Engineer: The target is V-type proton ATPase subunit a from Ecdysozoa: MIGDPPEAPQPREMIDLEATFEKLENELKEVNANAEALKKTFLELTELKHILKQTQQFFDEVCLDSFLS

The starting minibinder is: KKKKLKKLKKKIKKALKKIEKAIKALRPGVKEIQDQIKALAEGGDEIGKEEKEKGINILQAKIKALFHVVDELEEAAKELIEELEELKKE

The predicted pose of the binder on its target:
């Protein structure tokens, strides 16, 4: 049973439902903000990884030139 | 449902703090290594061959260590993003 249908909202119950919806909306906003921040840190990590790849490539070139000289 | 969302929110917040702190430390570390590679290229034969080879080995080890740290952080962030995406489907 999904339970009894809710009675018509009384002032007290209506306030509780509105507070619950506002809490849920705030929680969703916080989750979305955290998700955006997490995606930004992922992009920063991808950028750092790319920089490290370039750094390794430069290091390899320096080492190769050293041997040829 | 609600409990899963709260747990994931806390997990993401903790991970964000750690990842951001690590990125702040990684950026100057990468720059320092780049500078050391430049010094190696410019230094030439001032240093003996044995000391130059030791420096090369140390730099390679540092670069590998930085790749490892970045890969772990990237994978941790990716896993959290995937967990969040799966939760949104529900």
């Amino acid at each position: 049973m999904i339970g009894d249908p809710p009675e018509a909202p009384q002032p007290r119950e209506m306030i509780d439902l509105e507070a619950t919806f506002e809490k849920l909306e705030n929680e969703l906003k916080e989750v979305n903000a955290n998700a955006e921040a997490l995606k930004k840190t992922f992009l920063e990590l991808t950028e750092l990884k790319h920089i490290l790849k370039q750094t390794q490539q430069f290091f390899d070139e320096v080492c190769l030139d050293s041997f040829l000289s | 449902k609600k409990k899963k969302l709260k747990k994931l929110k806390k997990k993401i917040k903790k991970a964000l703090k750690k990842i951001e702190k690590a990125i702040k430390a990684l950026r100057p570390g990468v720059k320092e290594i780049q500078d050391q590679i430049k010094a190696l290229a410019e230094g030439g034969d001032e240093i003996g061959k044995e000391e130059k080879e030791k420096g090369i080995n140390i730099l390679q080890a540092k670069i590998k260590a930085l790749f490892h740290v970045v890969d772990e952080l990237e994978e941790a962030a990716k896993e959290l993003i995937e967990e969040l995406e799966e939760l949104k489907k529900e």

Analyst: Every structure and outcome here comes from computation, not from measurement.

Engineer: Characterise the binding outcome of K2S with K88L in the binder.

Analyst: Predicted binding improves, so this mutant becomes the baseline for comparison. Position 2, in the first helix, has no stable contact before or after. In the second helix, K88 only grazes target N32, and leucine holds no contact. Both substitutions remove positive charge, but the contacts don't explain the gain.

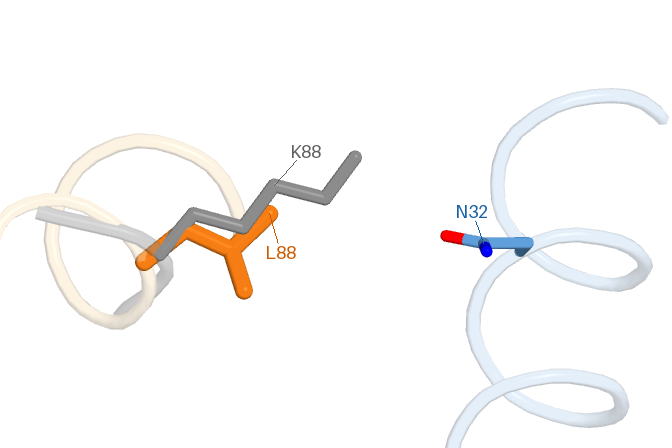
K88L near target N32, with the old side chain gray, the new one orange and target residues blue. These views use one predicted model apiece and draw its polar contacts as dashes; the discussion ignores those that don't recur across predictions.

Engineer: How would you characterise the impact of I37W on the bound state?

Analyst: The modelled bound state is greatly destabilised, with no reliable placement of the binder. I37, in the first helix, nestles against target F58, F59 and C63. Tryptophan is also hydrophobic, but probably too bulky for that space. Isoleucine stays.

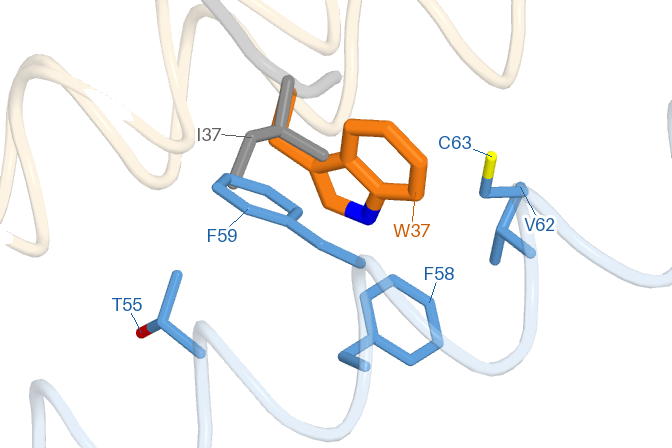
I37W beside target T55, F58, F59, V62 and C63.

Engineer: Would K6I, A41I, K52V and F67Y leave the binder binding any differently from the baseline?

Analyst: Yes, far more weakly in the prediction, which finds no dependable pose. Binder K6 lies near the like-charged target K23, and binder K52 has no lasting contact. A41 meets target V62, where isoleucine may crowd, and F67 meets target L52 and K53, where a hydroxyl may fit poorly. No substitution can be singled out.

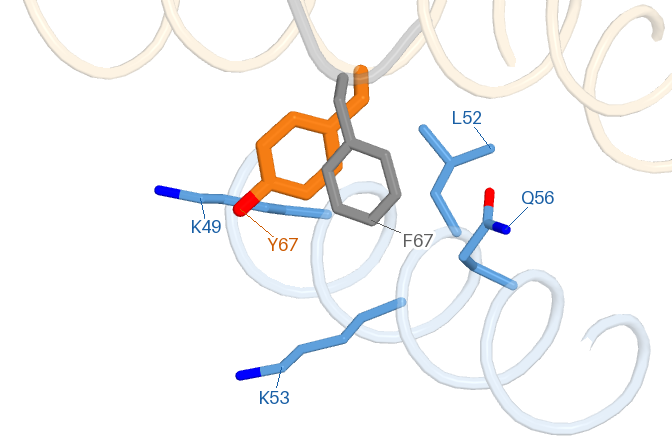
F67Y beside target K49, L52, K53 and Q56.

Engineer: What is the binding outcome of R27D with V30E?

Analyst: Predicted binding is severely impaired, and the pose becomes uncertain. In the first helix, R27 forms a salt bridge with target E47, and V30 rests on target L52. The mutant would put an acid opposite an acid and a charge against a hydrophobic surface. Either could contribute.

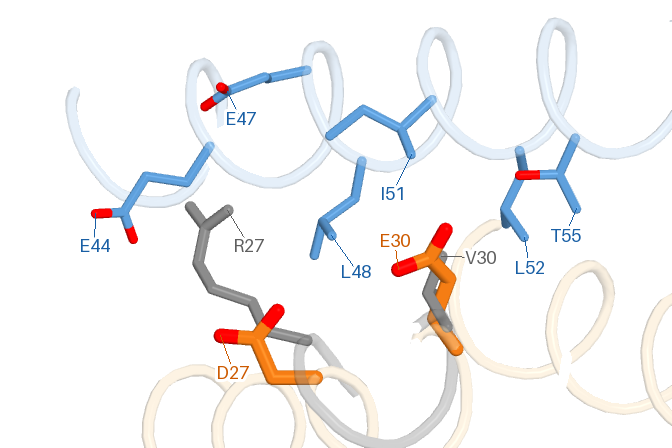
R27D and V30E on the baseline's pose, near target E47, L48 and L52.

Engineer: How do R27F, D71A, A77V and K78Y affect the bound state?

Analyst: It is essentially unaltered in the model, so the baseline stands. F27 trades the salt bridge for packing on target E47, L48 and I51. A71 gives up the bridge to target K49, and Y78 leaves target F42, while V77 keeps F42 and adds L45. Neither bridge appears indispensable, though new packing may be compensating.

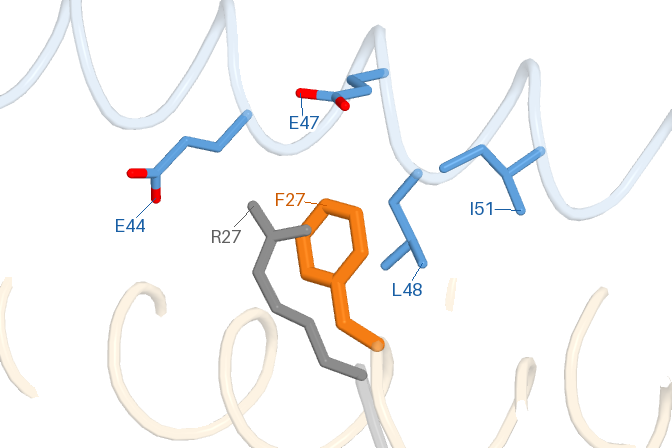
R27F beside target E44, E47, L48 and I51.

Engineer: Would V30A, V70A and L80T change how the binder binds?

Analyst: Yes, it is expected to bind much more weakly, without a clear pose. V30 and V70 meet target L52 from opposite helices, V70 also reaches target L45 and K49, and L80 covers target L38. Smaller or more polar side chains probably leave this hydrophobic stripe poorly covered.

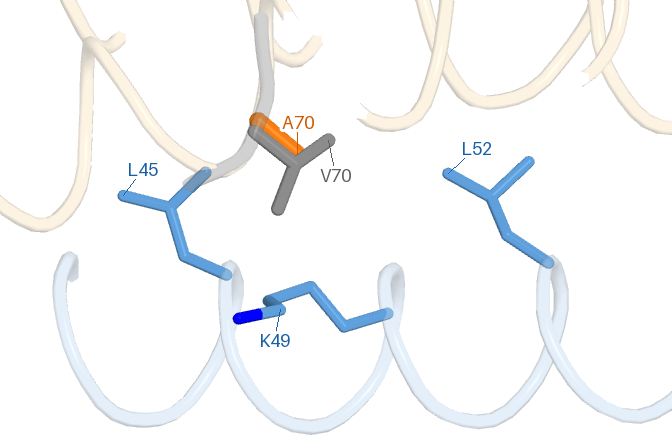
V70A beside target L45, K49 and L52.

Engineer: Characterise the outcome of E20D, V70F and L73I.

Analyst: Predicted binding is impaired. The shorter D20 hardly reaches target T41, while I73 keeps target L45. F70 adds target L48 to the valine's partners, but binder I23 and L26 lose L48, and R27 loses its salt bridge. The ring may displace its neighbours, although it isn't tested alone.

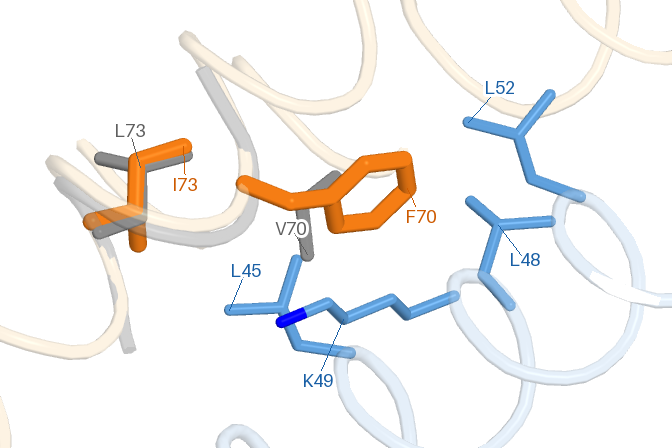
V70F and L73I beside target L45, L48, K49 and L52.

Engineer: What is the impact of I81L on the bound state?

Analyst: The computed bound state is about as stable, and I81 stays. In the second helix, isoleucine touches target L38, K39 and F42, whereas leucine keeps only L38. The position seems to tolerate a different hydrophobic shape.

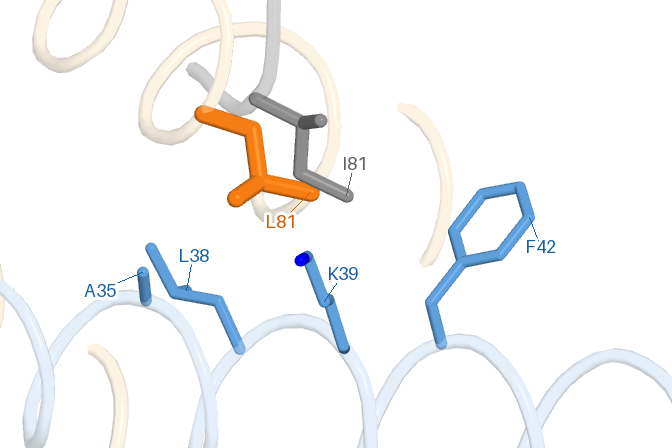
I81L beside target A35, L38, K39 and F42.

Engineer: Would I12L, E20Y and I37R bind any differently?

Analyst: Yes, far more weakly by prediction, with no trustworthy pose. In the baseline, I12 lies against target N34 and L38, and E20 against target T41. R37 would bring a long, charged side chain to target F58 and F59. That is a plausible cause, though the other substitutions may share the blame.

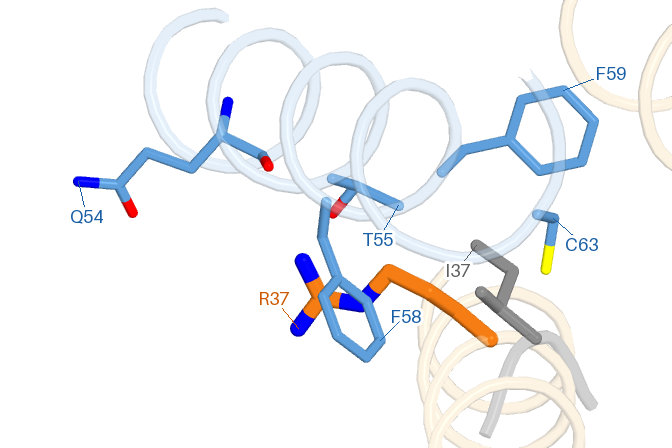
I37R on the baseline's pose, near target T55, F58, F59 and C63.

Engineer: Characterise the binding outcome of K1S.

Analyst: Predicted binding improves, making this the baseline. Neither residue at the binder's tip holds a target contact, though nearby L5 now reaches target L28. Any benefit is presumably indirect.

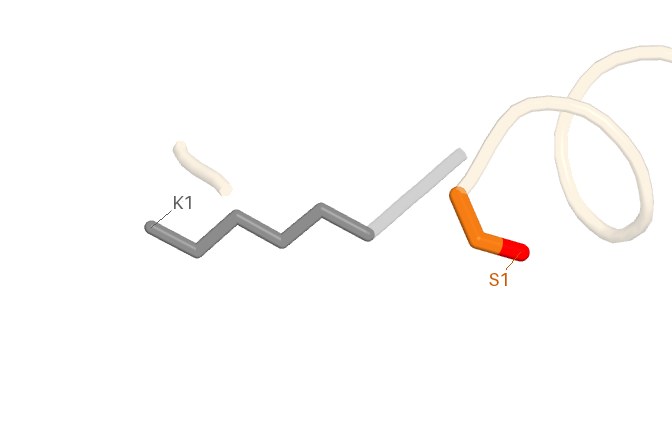
K1S, with no target residue close enough to show.

Engineer: How would you characterise the impact of L5Y, K6R, V30I and L84A?

Analyst: The modelled bound state is stabilised, and all of them enter the baseline. Position 5 shifts from target L28 and V31 to L24 and L28, where the tyrosine ring can cover leucines. R6 remains near target K23. I30 keeps target L52 with a larger hydrophobic group, while A84 only brushes target V31 and A35, which leucine contacted fully. The credit can't be divided.

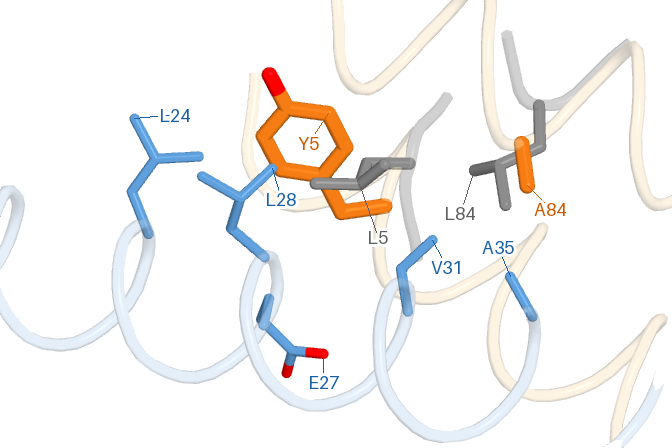
L5Y and L84A beside target L24, E27, L28, V31 and A35.

Engineer: Would L26P, V70P and L80I alter binding?

Analyst: Yes, predicted binding is far weaker, and no pose is convincing. L26 sits on target L48, V70 on target K49 and L52, and L80 on target L38. Proline lacks the amide hydrogen needed for helical hydrogen bonding, so one in each helix probably distorts the scaffold. That obscures any effect of L80I.

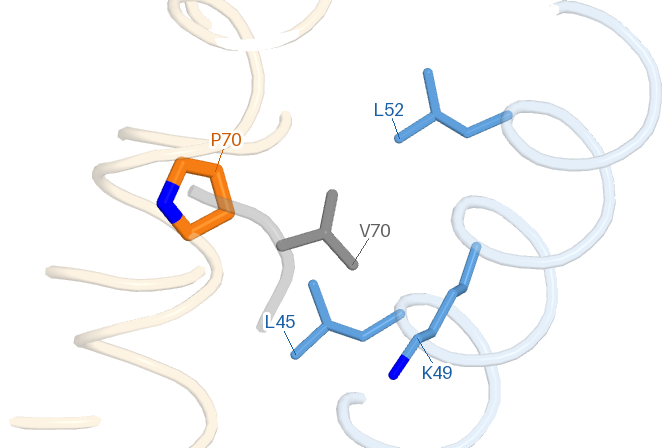
V70P on the baseline's pose, near target L45, K49 and L52.

Engineer: What is the binding outcome of L87V?

Analyst: Predicted binding is essentially unchanged, so L87 stays. Near the second helix's end, leucine has no stable target contact and valine merely skims target L28, suggesting a peripheral position.

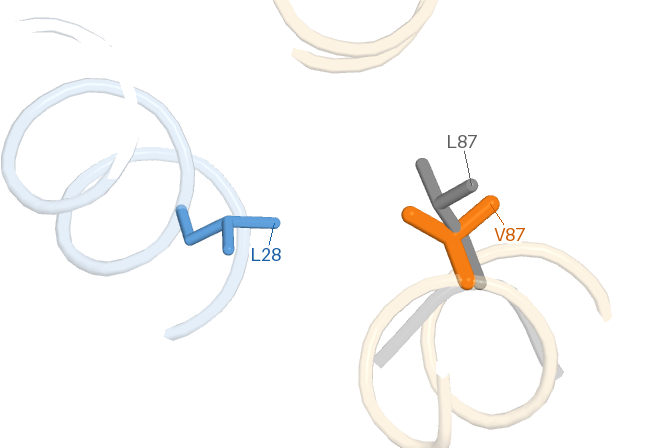
L87V near target L28.

Engineer: How do K9A, I56M and E74L affect the bound state?

Analyst: They stabilise it in the model and are carried forward. A9 gives up salt bridges to target E27 and E30, but keeps its E30 contact and backbone hydrogen bond to target N34, and adds target V31. M56 retains target F59 and C63. L74 loses a salt bridge to target K49 and a hydrogen bond to target T46, and lies against F42, L45 and T46. Leucine plausibly suits that largely nonpolar patch better than glutamate, but its share isn't isolated.

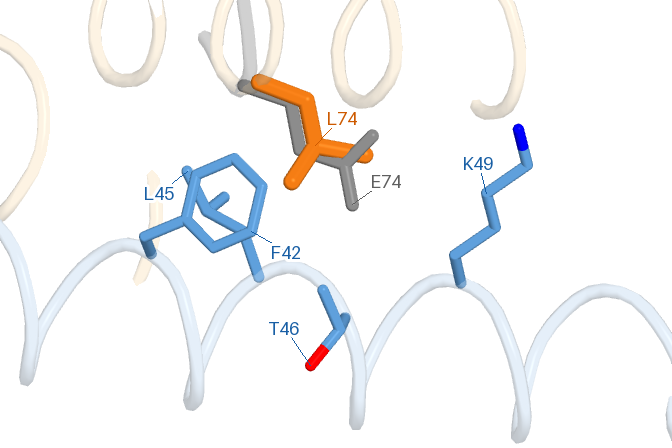
E74L beside target F42, L45, T46 and K49.

Engineer: Would K13L, K38Y, K52R and A84D bind differently from this baseline?

Analyst: Yes, more weakly, as modelled. L13 still grazes target N34, Y38 still meets target F58, and R52 gains a hydrogen bond to target S66. D84 hydrogen bonds to the backbone of target A35, but brings charge against target V31 and L38, while binder Y5 loses target L24 and L28. Those costs may outweigh the new bonds.

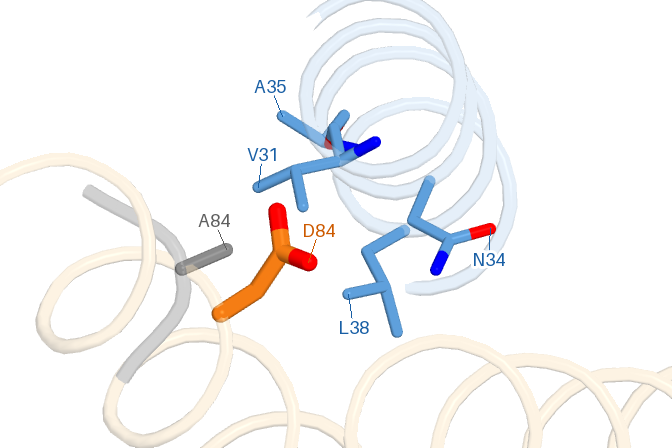
A84D beside target V31, N34, A35 and L38.

Engineer: Characterise the binding outcome of I37F.

Analyst: Predicted binding is impaired. Phenylalanine keeps isoleucine's partners, target F58, F59 and V62, but binder A41, M56 and V70 lose target V62, C63 and L52 respectively. As with tryptophan, extra bulk seems to disturb the fit, here less severely.

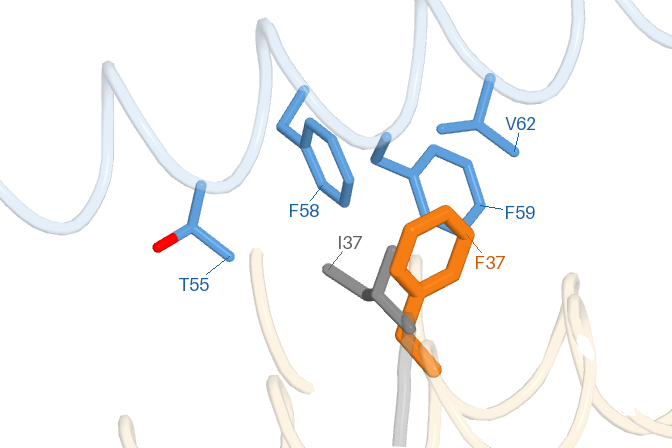
I37F beside target T55, F58, F59 and V62.

Engineer: What is the impact of Q34L, I37N, L59W and L88M?

Analyst: The computed bound state is strongly destabilised, leaving the pose unresolved. L34 cannot make glutamine's hydrogen bond to target T55, N37 puts a polar group against the target's phenylalanines, and W59 may crowd target F59. M88 replaces a leucine that now touches target V31 and N32. The cause can't be separated, but every mutant altering position 37 has fared worse.

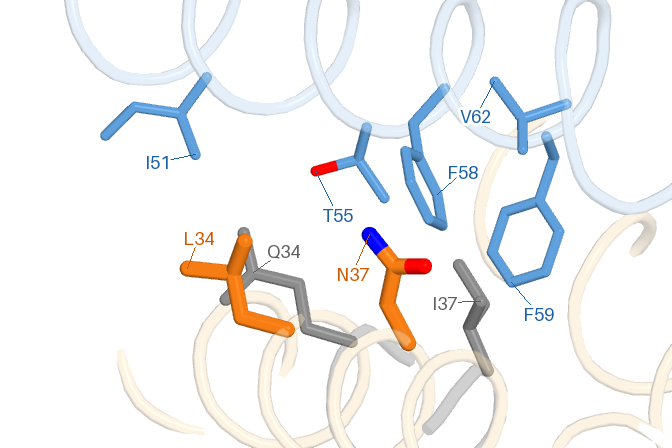
I37N and Q34L beside target I51, T55, F58, F59 and V62.

Engineer: Would G44A with Q60A change binding?

Analyst: No, the prediction is much the same, and the baseline stands. Position 44, in the binder's loop, has no persistent contact either way. A60 loses the hydrogen bond to target Q56 but still touches target F59, so that bond seems dispensable.

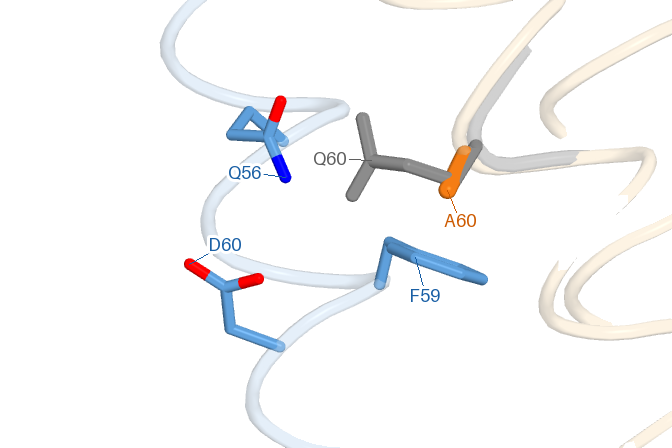
Q60A beside target Q56, F59 and D60.

Engineer: Characterise the binding outcome of K89A.

Analyst: Predicted binding is about unchanged, and K89 stays. Neither side chain, at the end of the second helix, engages the target steadily.

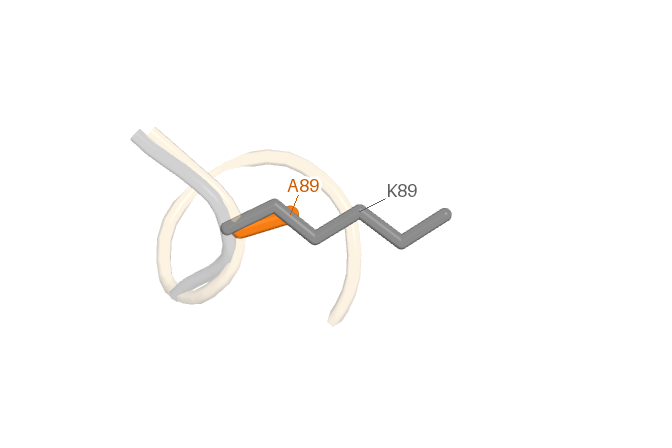
K89A, with no target residue close enough to show.

Engineer: Which design is best overall?

Analyst: The one carrying K1S, K2S, L5Y, K6R, K9A, V30I, I56M, E74L, L84A and K88L. It is predicted to bind far better than the start, with a confidently modelled interface: SSKKYRKLAKKIKKALKKIEKAIKALRPGIKEIQDQIKALAEGGDEIGKEEKEKGMNILQAKIKALFHVVDELLEAAKELIEEAEELLKE

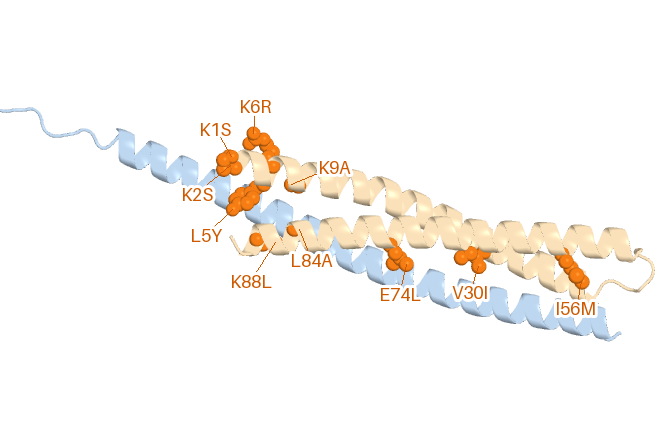
The final complex, target pale blue and binder pale orange, with side chains that differ from the start as orange spheres.

Engineer: What does this target want from a binder?

Analyst: The predictions favor two unbroken helices covering its long hydrophobic stripe with well-fitted side chains. The clearest preference is isoleucine at binder position 37, against target F58, F59 and V62, where aromatic replacements fare worse even alone.

Evidence elsewhere comes mostly from combined substitutions. It favors branched aliphatic residues at binder 26, 30 and 70 over target L48 and L52, leucine at 74 over target F42 and L45, and aliphatic residues at 80 and 81 over target L38. Binder Y5 covers target L24 and L28 at one end, and M56 covers target F59 and C63 at the other. Several salt bridges and the Q60 hydrogen bond appear negotiable, and uncharged residues are favored at the binder's N-terminal tip.

The predictions argue against helical prolines, charged or polar groups on the hydrophobic stripe, shrinking several core side chains together, and large rings at positions 37 and probably 70.